# Fitting a helical minibinder to a MerR family regulator

How do you cover a protein surface where greasy side chains lie among amides and charges? Burying hydrocarbon is generally favorable, but a polar group stripped of water needs a new partner. That is the problem posed by this site on a MerR family DNA-binding transcriptional regulator from Turicibacter sanguinis.

Here is the target: MTDTIYKPKEFAEKLGVSVKTLQRWDNDGTLIANRTLGNRRYYTYNQYLEYKGLTSSINTKKVVMYVRVENKKHDTILSEQINFIYNYANAKGLIIDKVIKEYGLGSDFNRKEWNQLIEDVIQQKVGTIIIPHKNVFINSNFEWFENLITNLNANIIVLNNELLAPKR

And here is our starting minibinder, two helices in 79 residues: SKYEEEEKRLEKMMNEIYEDFLEALAKYRELLKREREGPSEEVEKEIKKIIKELLEIIKELEELFEKLEEVQEKKRKSQ

This is the structural model for those sequences.
């Protein structure tokens, strides 16, 4: 069961990354490739499971911030949202892996970055979402989406800063 | 009012689709457990399929939330 091996292209396809990403990870120590006698890289099924294990634990999943304002006229508020979340994260010893910025209405469920975030949660890539106010995430029915996110083994940290809440 | 009745109908639909979500999620969790037991092309195909099903269910919920917000706004304006 653990004897299955993969060539770099096969393993990259299985992880959903590029071969260049695998080479970078081998070189920087993130995921070290095994070598044949001919010095060719190969990977094992156990390494695939270890990668999935690292991305499936809430403590090892990505911590992201999601910030949103209606449009670019409100960029100052967006920057304040980002700074507020960084101050919170620094105080709590949290490292933010990704800053997700979006322009659009809280009632627009076709928002590109919001939809990509939901997909990343389903795929267990994101474990913690930090938002400055619930209206940043969605204008209404936040509790329904919070429950959905929790069932997908992630959580939302809401900082409840009314001064940074988008109007729409 | 007609807006209150529509609101209740949409909330009932949301609850029904949420149950579909929980059922699909249970299947997804079982497939992830089977994946840990070893490589299987069948399990990999099923996982891809269930992720698509989860995304579709979530999209249905998103559409209902949009409709619900529209009804709630009309309700506020009619008051």
């Amino acid at each position: 069961m653990t004897d299955t091996i993969y060539k770099p292209k096969e393993f990259a396809e299985k992880l959903g990354v590029s071969v260049k990403t695998l080479q970078r990870w081998d070189n920087d120590g993130t995921l070290i490739a095994n070598r044949t006698l001919g010095n060719r890289r190969y990977y094992t099924y156990n390494q695939y499971l270890e990668y999935k294990g690292l991305t499936s634990s809430i403590n090892t999943k990505k911590v992201v911030m999601y910030v949103r304002v209606e449009n670019k006229k409100h960029d100052t508020i967006l920057s304040e949202q980002i700074n507020f979340i960084y101050n919170y994260a620094n105080a709590k010893g949290l490292i933010i892996d990704k800053v997700i910025k979006e322009y659009g209405l809280g009632s627009d469920f076709n928002r590109k970055e919001w939809n990509q975030l939901i997909e990343d949660v389903i795929q267990q890539k994101v474990g913690t979402i930090i938002i400055p106010h619930k209206n940043v995430f969605i204008n209404s029915n936040f509790e329904w989406f919070e429950n959905l996110i929790t069932n997908l083994n992630a959580n939302i940290i809401v900082l409840n800063n009314e001064l940074l809440a988008p109007k729409r | 009012s007609k807006y209150e009745e529509e609101e209740k109908r949409l909330e009932k639909m949301m609850n029904e689709i949420y149950e579909d979500f929980l059922e699909a999620l249970a299947k997804y969790r079982e497939l992830l457990k089977r994946e840990r037991e070893g490589p299987s092309e069948e399990v990999e195909k099923e996982i891809k399929k269930i992720i698509k099903e989860l995304l579709e269910i979530i999209k249905e919920l998103e559409e209902l939330f949009e409709k619900l917000e529209e009804v709630q706004e009309k309700k506020r304006k009619s008051q």

All the structures and outcomes that follow are computed, not measured. We compare each mutant with the reference, the best design so far. Edited residues always belong to the binder, and the partners they touch to the target.

## Along the two helices

We begin with F21K and E44D. F21 rests against target L148, N151 and L152, while E44 forms a salt bridge with target K14. The mutant scores far below the reference, and the calculation cannot place it reliably. A charge facing two leucines is a likely cause, though the edits are not separated.

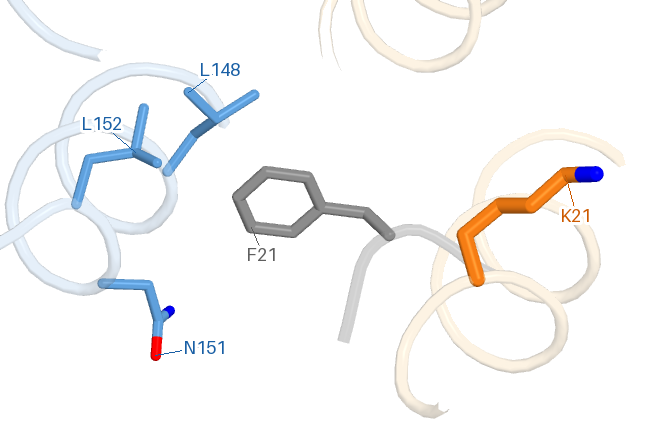
F21K laid onto the reference pose, with the old side chain gray, the new one orange, and target L148, N151 and L152 blue. Dashes in these pictures mark polar contacts in a single prediction; some don't hold up in repeat predictions, and the text doesn't count them.

Next come R29H, L32F and K59M. R29 hydrogen-bonds to the backbone of target N151, L32 has no steady partner, and K59 grazes F109, N110 and N115. This combination is strongly disfavored by the calculation. No dependable pose emerges, so we can only suspect that the long, basic side chains are missed.

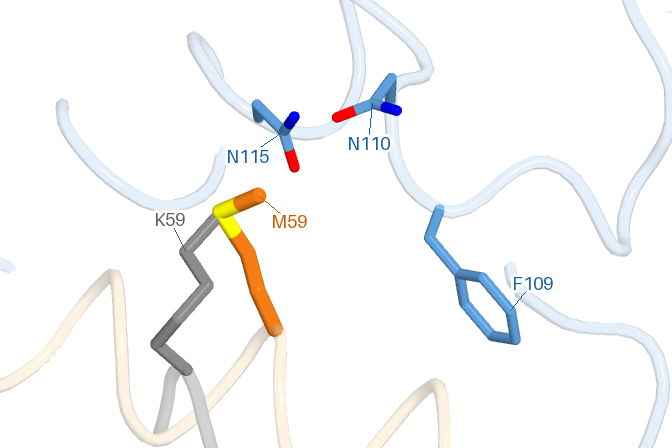
K59M beside target F109, N110 and N115.

Now consider Y28F, I58V and F65W. Y28 hydrogen-bonds to the backbone of target I122, I58 touches I118, I122 and L148, and F65 sits among F109, N141, W144 and F145. The mutant is predicted to bind far worse, and its placement is uncertain. The missing hydroxyl or the bulkier ring could be responsible.

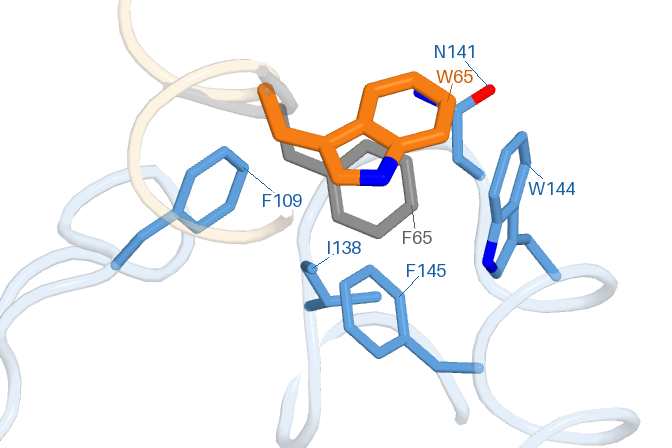
F65W among target F109, N141, W144 and F145.

What about R29L, K59E and E69D? R29 bonds to target N151, K59 lies near F109, and E69 brushes S107, N139 and S140. The edits are expected to hurt. D69 gains a hydrogen bond to S140, but L29 cannot keep arginine's backbone bond, E59 has no lasting partner, and binder F21 leaves L152. The losses apparently outweigh the gain.

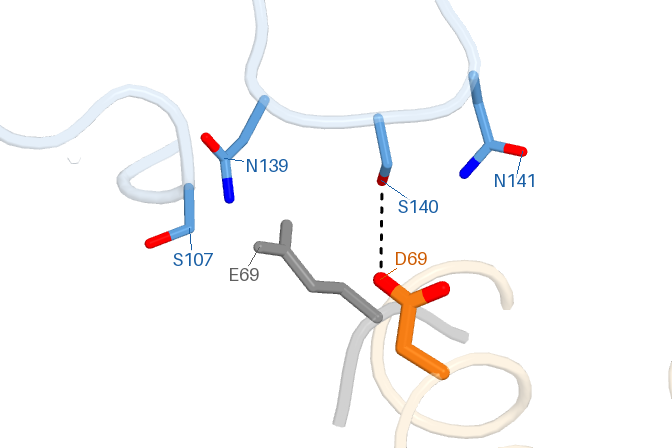
E69D near target S107, N139, S140 and N141.

Take F21R, L32E, I58M and E69A together. F21 and I58 share target L148, whereas L32 and E69 make little or no contact. The mutant scores far below the reference and yields no trustworthy pose. As with lysine, a charge at position 21 may suit the target's leucines poorly.

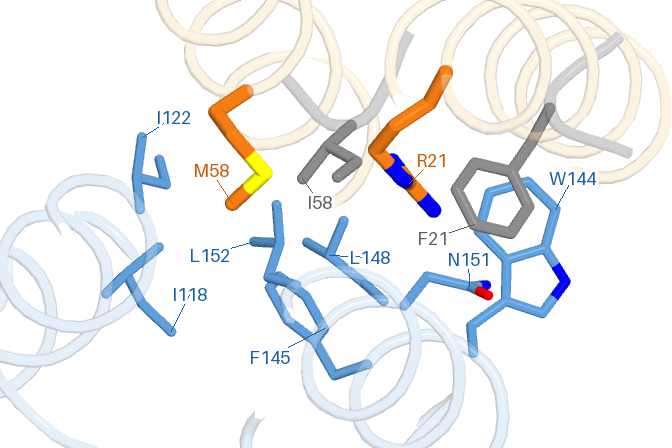
I58M and F21R with target I118, I122, L148, N151 and L152.

## Around target F109 and out to the rim

Now we make E62D and E66Q. Both glutamates lie against target F109, and E62 also meets W114 and F145. The mutant scores above the reference. D62 touches F109, I138 and F145, and Q66 hydrogen-bonds to the backbone of S107, although binder M14 and N15 leave W144. Removing one charge beside aromatic rings while adding a hydrogen-bond donor may explain it. Both edits carry forward.

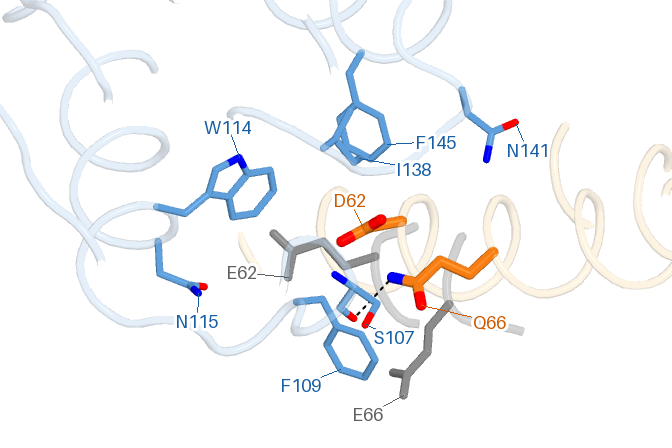
E62D and E66Q with target S107, F109, W114, I138 and F145.

The next pair is P39T and E69K. P39, in the binder's loop, rests on target T4 and Y45, and E69 on S140. Predicted binding is much worse. Both new residues only skim the target, and binder E35 and E44 lose their salt bridges. Perhaps the rigid proline helps position its neighbors.

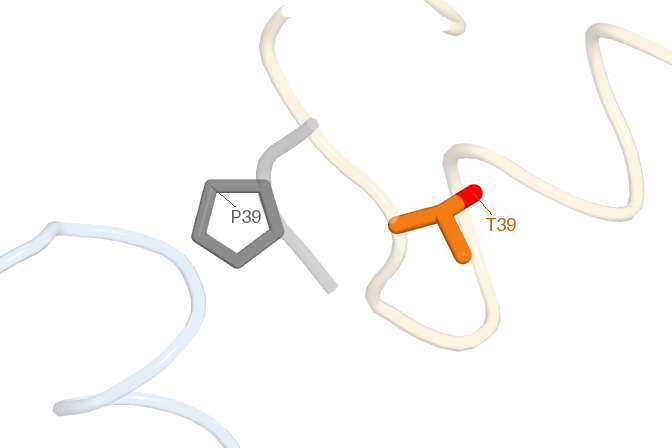
P39T with the old binder laid onto the new pose, and no target residue near enough to draw.

Then come K59F and E69L. In this reference, K59 lies along target F109 and N115 and hydrogen-bonds to N110, while E69 touches S140. The calculation strongly disfavors the pair and offers no reliable pose. Neither new side chain can hydrogen-bond, which may matter beside these polar residues.

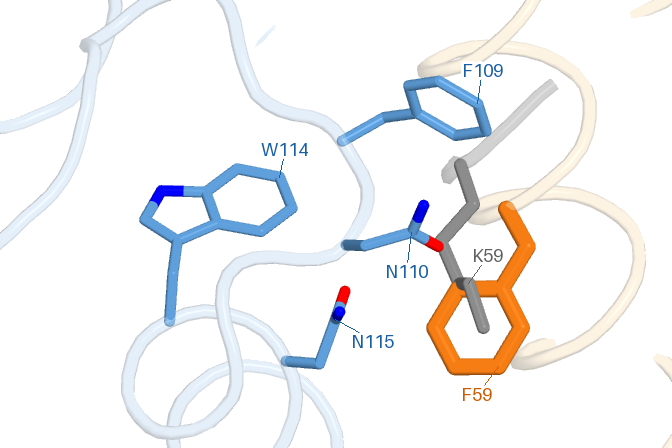
K59F beside target F109, N110, W114 and N115.

Consider R29K, E44R and L55I. R29 bonds to the backbone of target N151, E44 pairs with K14, and L55 touches I118. The mutant scores far below the reference. K29 only grazes N151, R44 has no steady partner, and I55 moves to E119 and I122. Binder E35 also loses its polar contacts, so the cost may be spread widely.

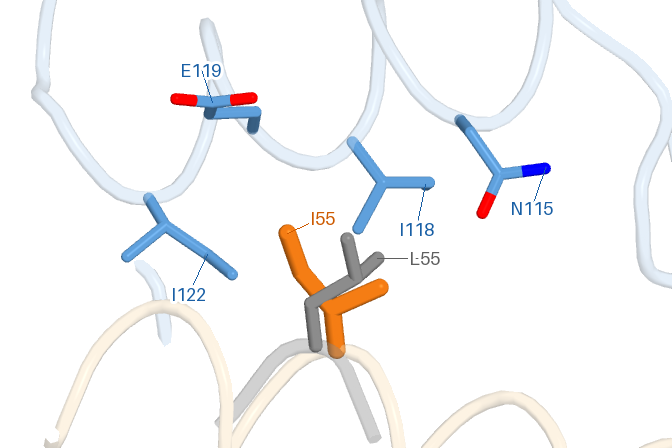
L55I with target N115, I118, E119 and I122.

Now try L55H, K59S and E69T, at residues touching target I118, N110 and S140, respectively. These edits are expected to hurt badly. H55 hydrogen-bonds to N115 and T69 to S140, but the I118 contact goes, and S59 falls short of N110. New hydrogen bonds, it seems, need not repay lost packing and reach.

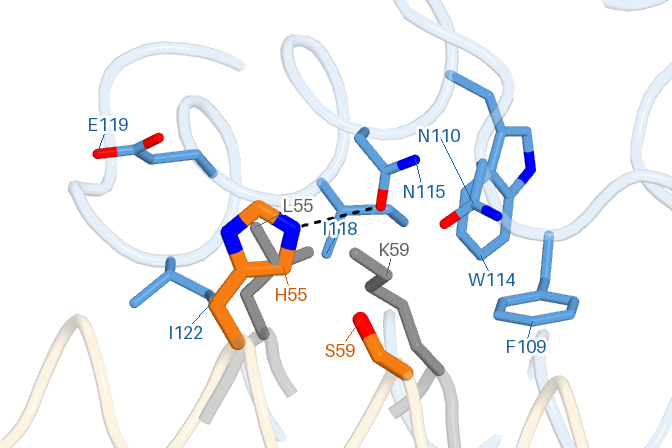
L55H and K59S with target F109, N110, N115 and I118.

Next we pair K45R with D62I. K45 has no steady contact, and D62 faces target F109, I138 and F145. The mutant is predicted to bind better. I62 keeps those neighbors and adds W114 and W144, while R45 stays free. The likeliest reason is that hydrocarbon suits this aromatic pocket better than a carboxylate does. This becomes the reference.

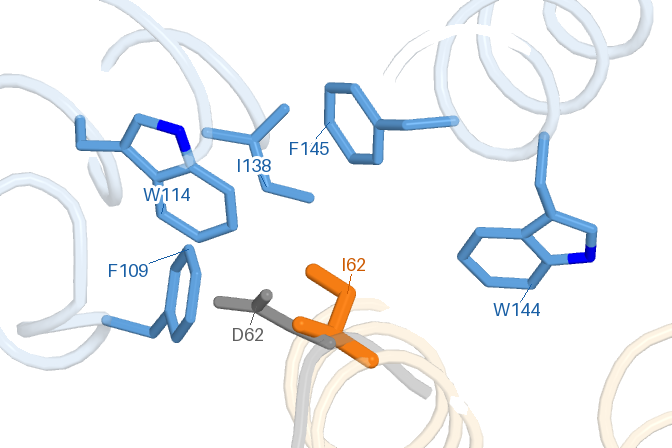
D62I among target F109, W114, I138, W144 and F145.

## The target's Y45 and E119 patches

Here are E35Y, K59S and L61R. E35 hydrogen-bonds to target Y45 and Y48 and pairs with target K52; K59 bonds to N110 and N115; L61 touches W144. The set is heavily disfavored by the calculation. Y35 keeps its backbone bond and settles against target Y48, L49 and L54, and R61 still meets W144. But the salt bridge goes and S59 disengages, plausibly costing more than the ring gains.

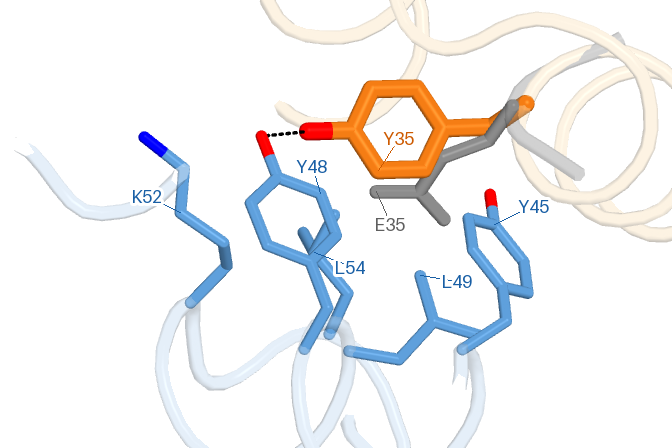
E35Y with target Y45, Y48, L49, K52 and L54.

What about I51L and L55F? I51 touches target E119, I122 and Q123, and L55 touches N115, I118 and E119. The mutant scores far below the reference. L51 hardly reaches the target, F55 trades I118 for I122, and binder K52 loses its salt bridge to E119. Both positions remain hydrophobic, so shape is probably the issue.

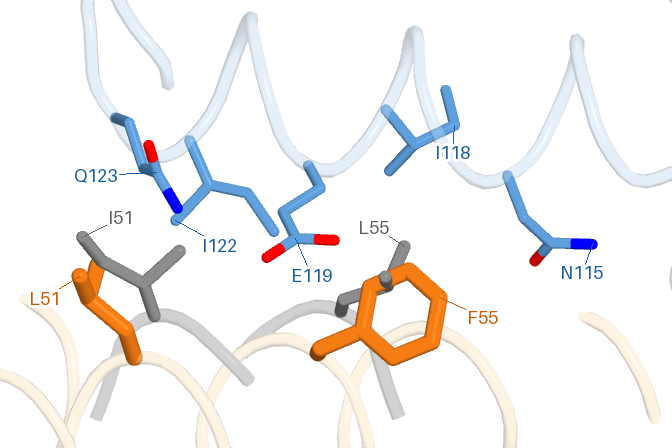
L55F and I51L facing target N115, I118, E119, I122 and Q123.

We turn to P39F, K59Y and F65L. P39 rests on target T4 and Y45, K59 bonds to N110 and N115, and F65 meets N141 and W144. The mutant is predicted to bind worse. In a shifted pose, F39 has no steady partner, Y59 keeps only N115, and L65 only N141. Losing lysine's hydrogen bonds may contribute again.

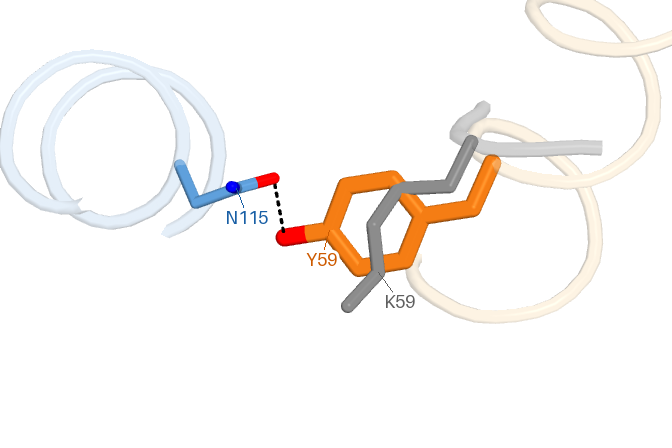
K59Y beside target N115, with the old binder laid onto the new pose.

Now take R29N, L55P, I58T and L61K. R29 grazes target N151 and N153, while the other three touch I118, L148 and W144, respectively. The edits are expected to hurt greatly, and no credible pose results. Proline may break the second helix, and threonine and lysine make its greasy face more polar.

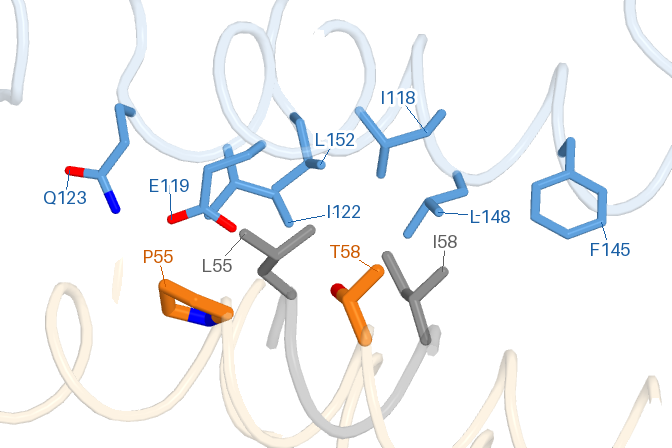
I58T and L55P with target I118, E119, I122 and L148.

## Along the helix bearing target W144

Consider Y18F, L25A, K49E and I58V. Y18 brushes target L148 and N151, L25 touches L152, K49 is free, and I58 meets L148. The calculation favors this mutant. The pose shifts, putting F18 on W144, A25 on N151 and V58 on I122 and L148, with E49 still free. Smaller side chains may let the helices settle differently, though no single edit can claim the credit. We keep all four.

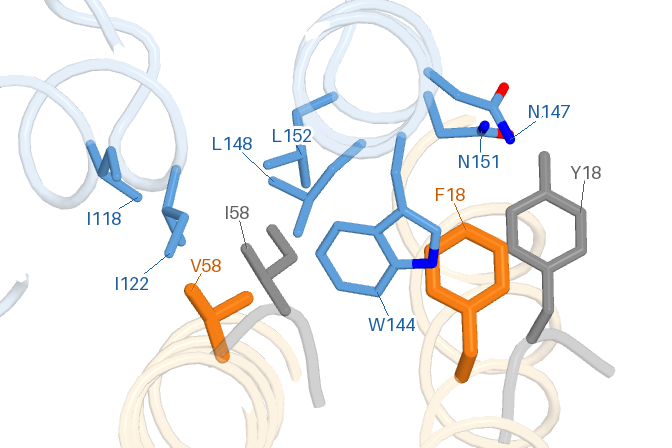
I58V and Y18F with target I122, W144, L148 and N151.

Next are E41Y and F65Q. E41 has no steady partner, and F65 now touches target F109, N141, W144 and F145. The mutant scores about level with the reference, which we retain. The pose shifts, Y41 stays free, and Q65 keeps F109 and F145. The contacts do not explain why losing the ring appears to cost so little.

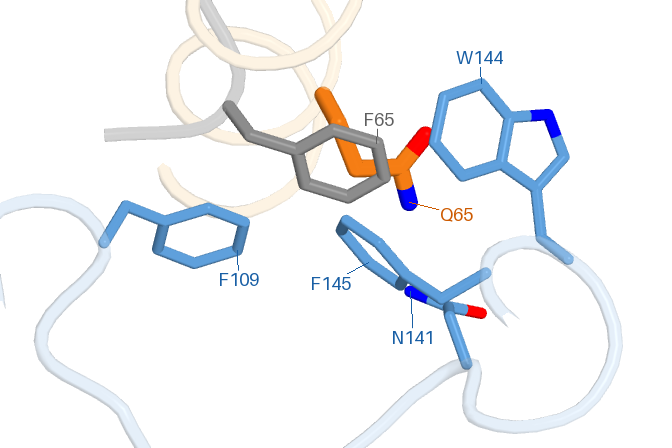
F65Q among target F109, N141, W144 and F145.

Then we make M14I, R36A and E44R. M14 and R36 lack steady contacts, while E44 now hydrogen-bonds to target Y48 and pairs with target K52. The mutant scores above the reference, and its edits are kept. I14 reaches W144, A36 grazes target K52, and R44 disengages. Binder F18, Y28 and I62 add contacts with N147, L152 and F145, respectively. Better central packing may outweigh the polar bonds lost at the rim.

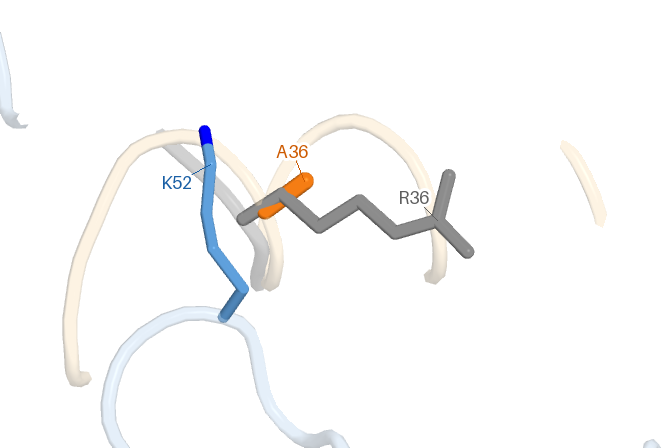
R36A near target K52, with the old binder laid onto the new pose.

## The whole interface

That mutant is the best overall, predicted to bind far better than the start. It carries M14I, Y18F, L25A, R36A, E44R, K45R, K49E, I58V, E62I and E66Q.

Its sequence is: SKYEEEEKRLEKMINEIFEDFLEAAAKYRELLKREAEGPSEEVRREIKEIIKELLEIVKELIELFQKLEEVQEKKRKSQ

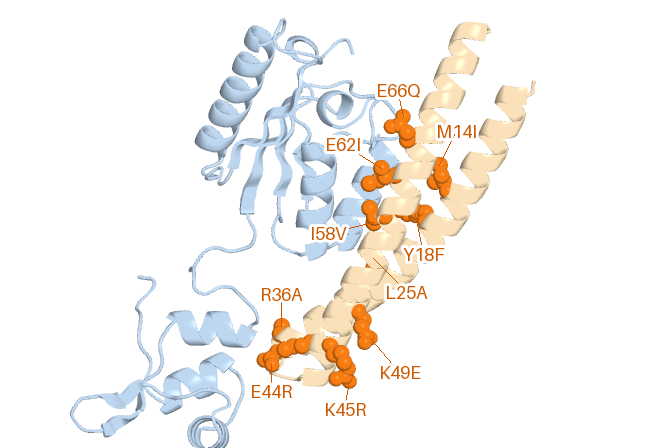
The final complex, with the target pale blue, the binder pale orange, and side chains that differ from the start as orange spheres.

So what does this target want? The predictions favor a fitted hydrophobic center. Binder I14 and F18 cover target W144, binder F21 covers L148 and L152, binder L55 and V58 meet I122, and binder I62 sits among F109, W114 and F145. Small A25 fits against target N151. Binder F65 adjoins the aromatic pocket, though glutamine is tolerated there in one mutant.

Around that center, the favored design supplies hydrogen bonds: binder Y28, R29 and Q66 to the target backbone at I122, N151 and F109, and binder E69 to target S140. The salt bridge from binder position 44 appears dispensable.

The predictions disfavor mutants that put a charge at binder position 21 or replace R29, P39, L55, K59 or E69, even though P39 and K59 lack steady contacts in the final model. Since every edit comes with others, treat these as leads: keep the center nonpolar without simply adding bulk, and preserve the polar side chains that reach the target's backbone.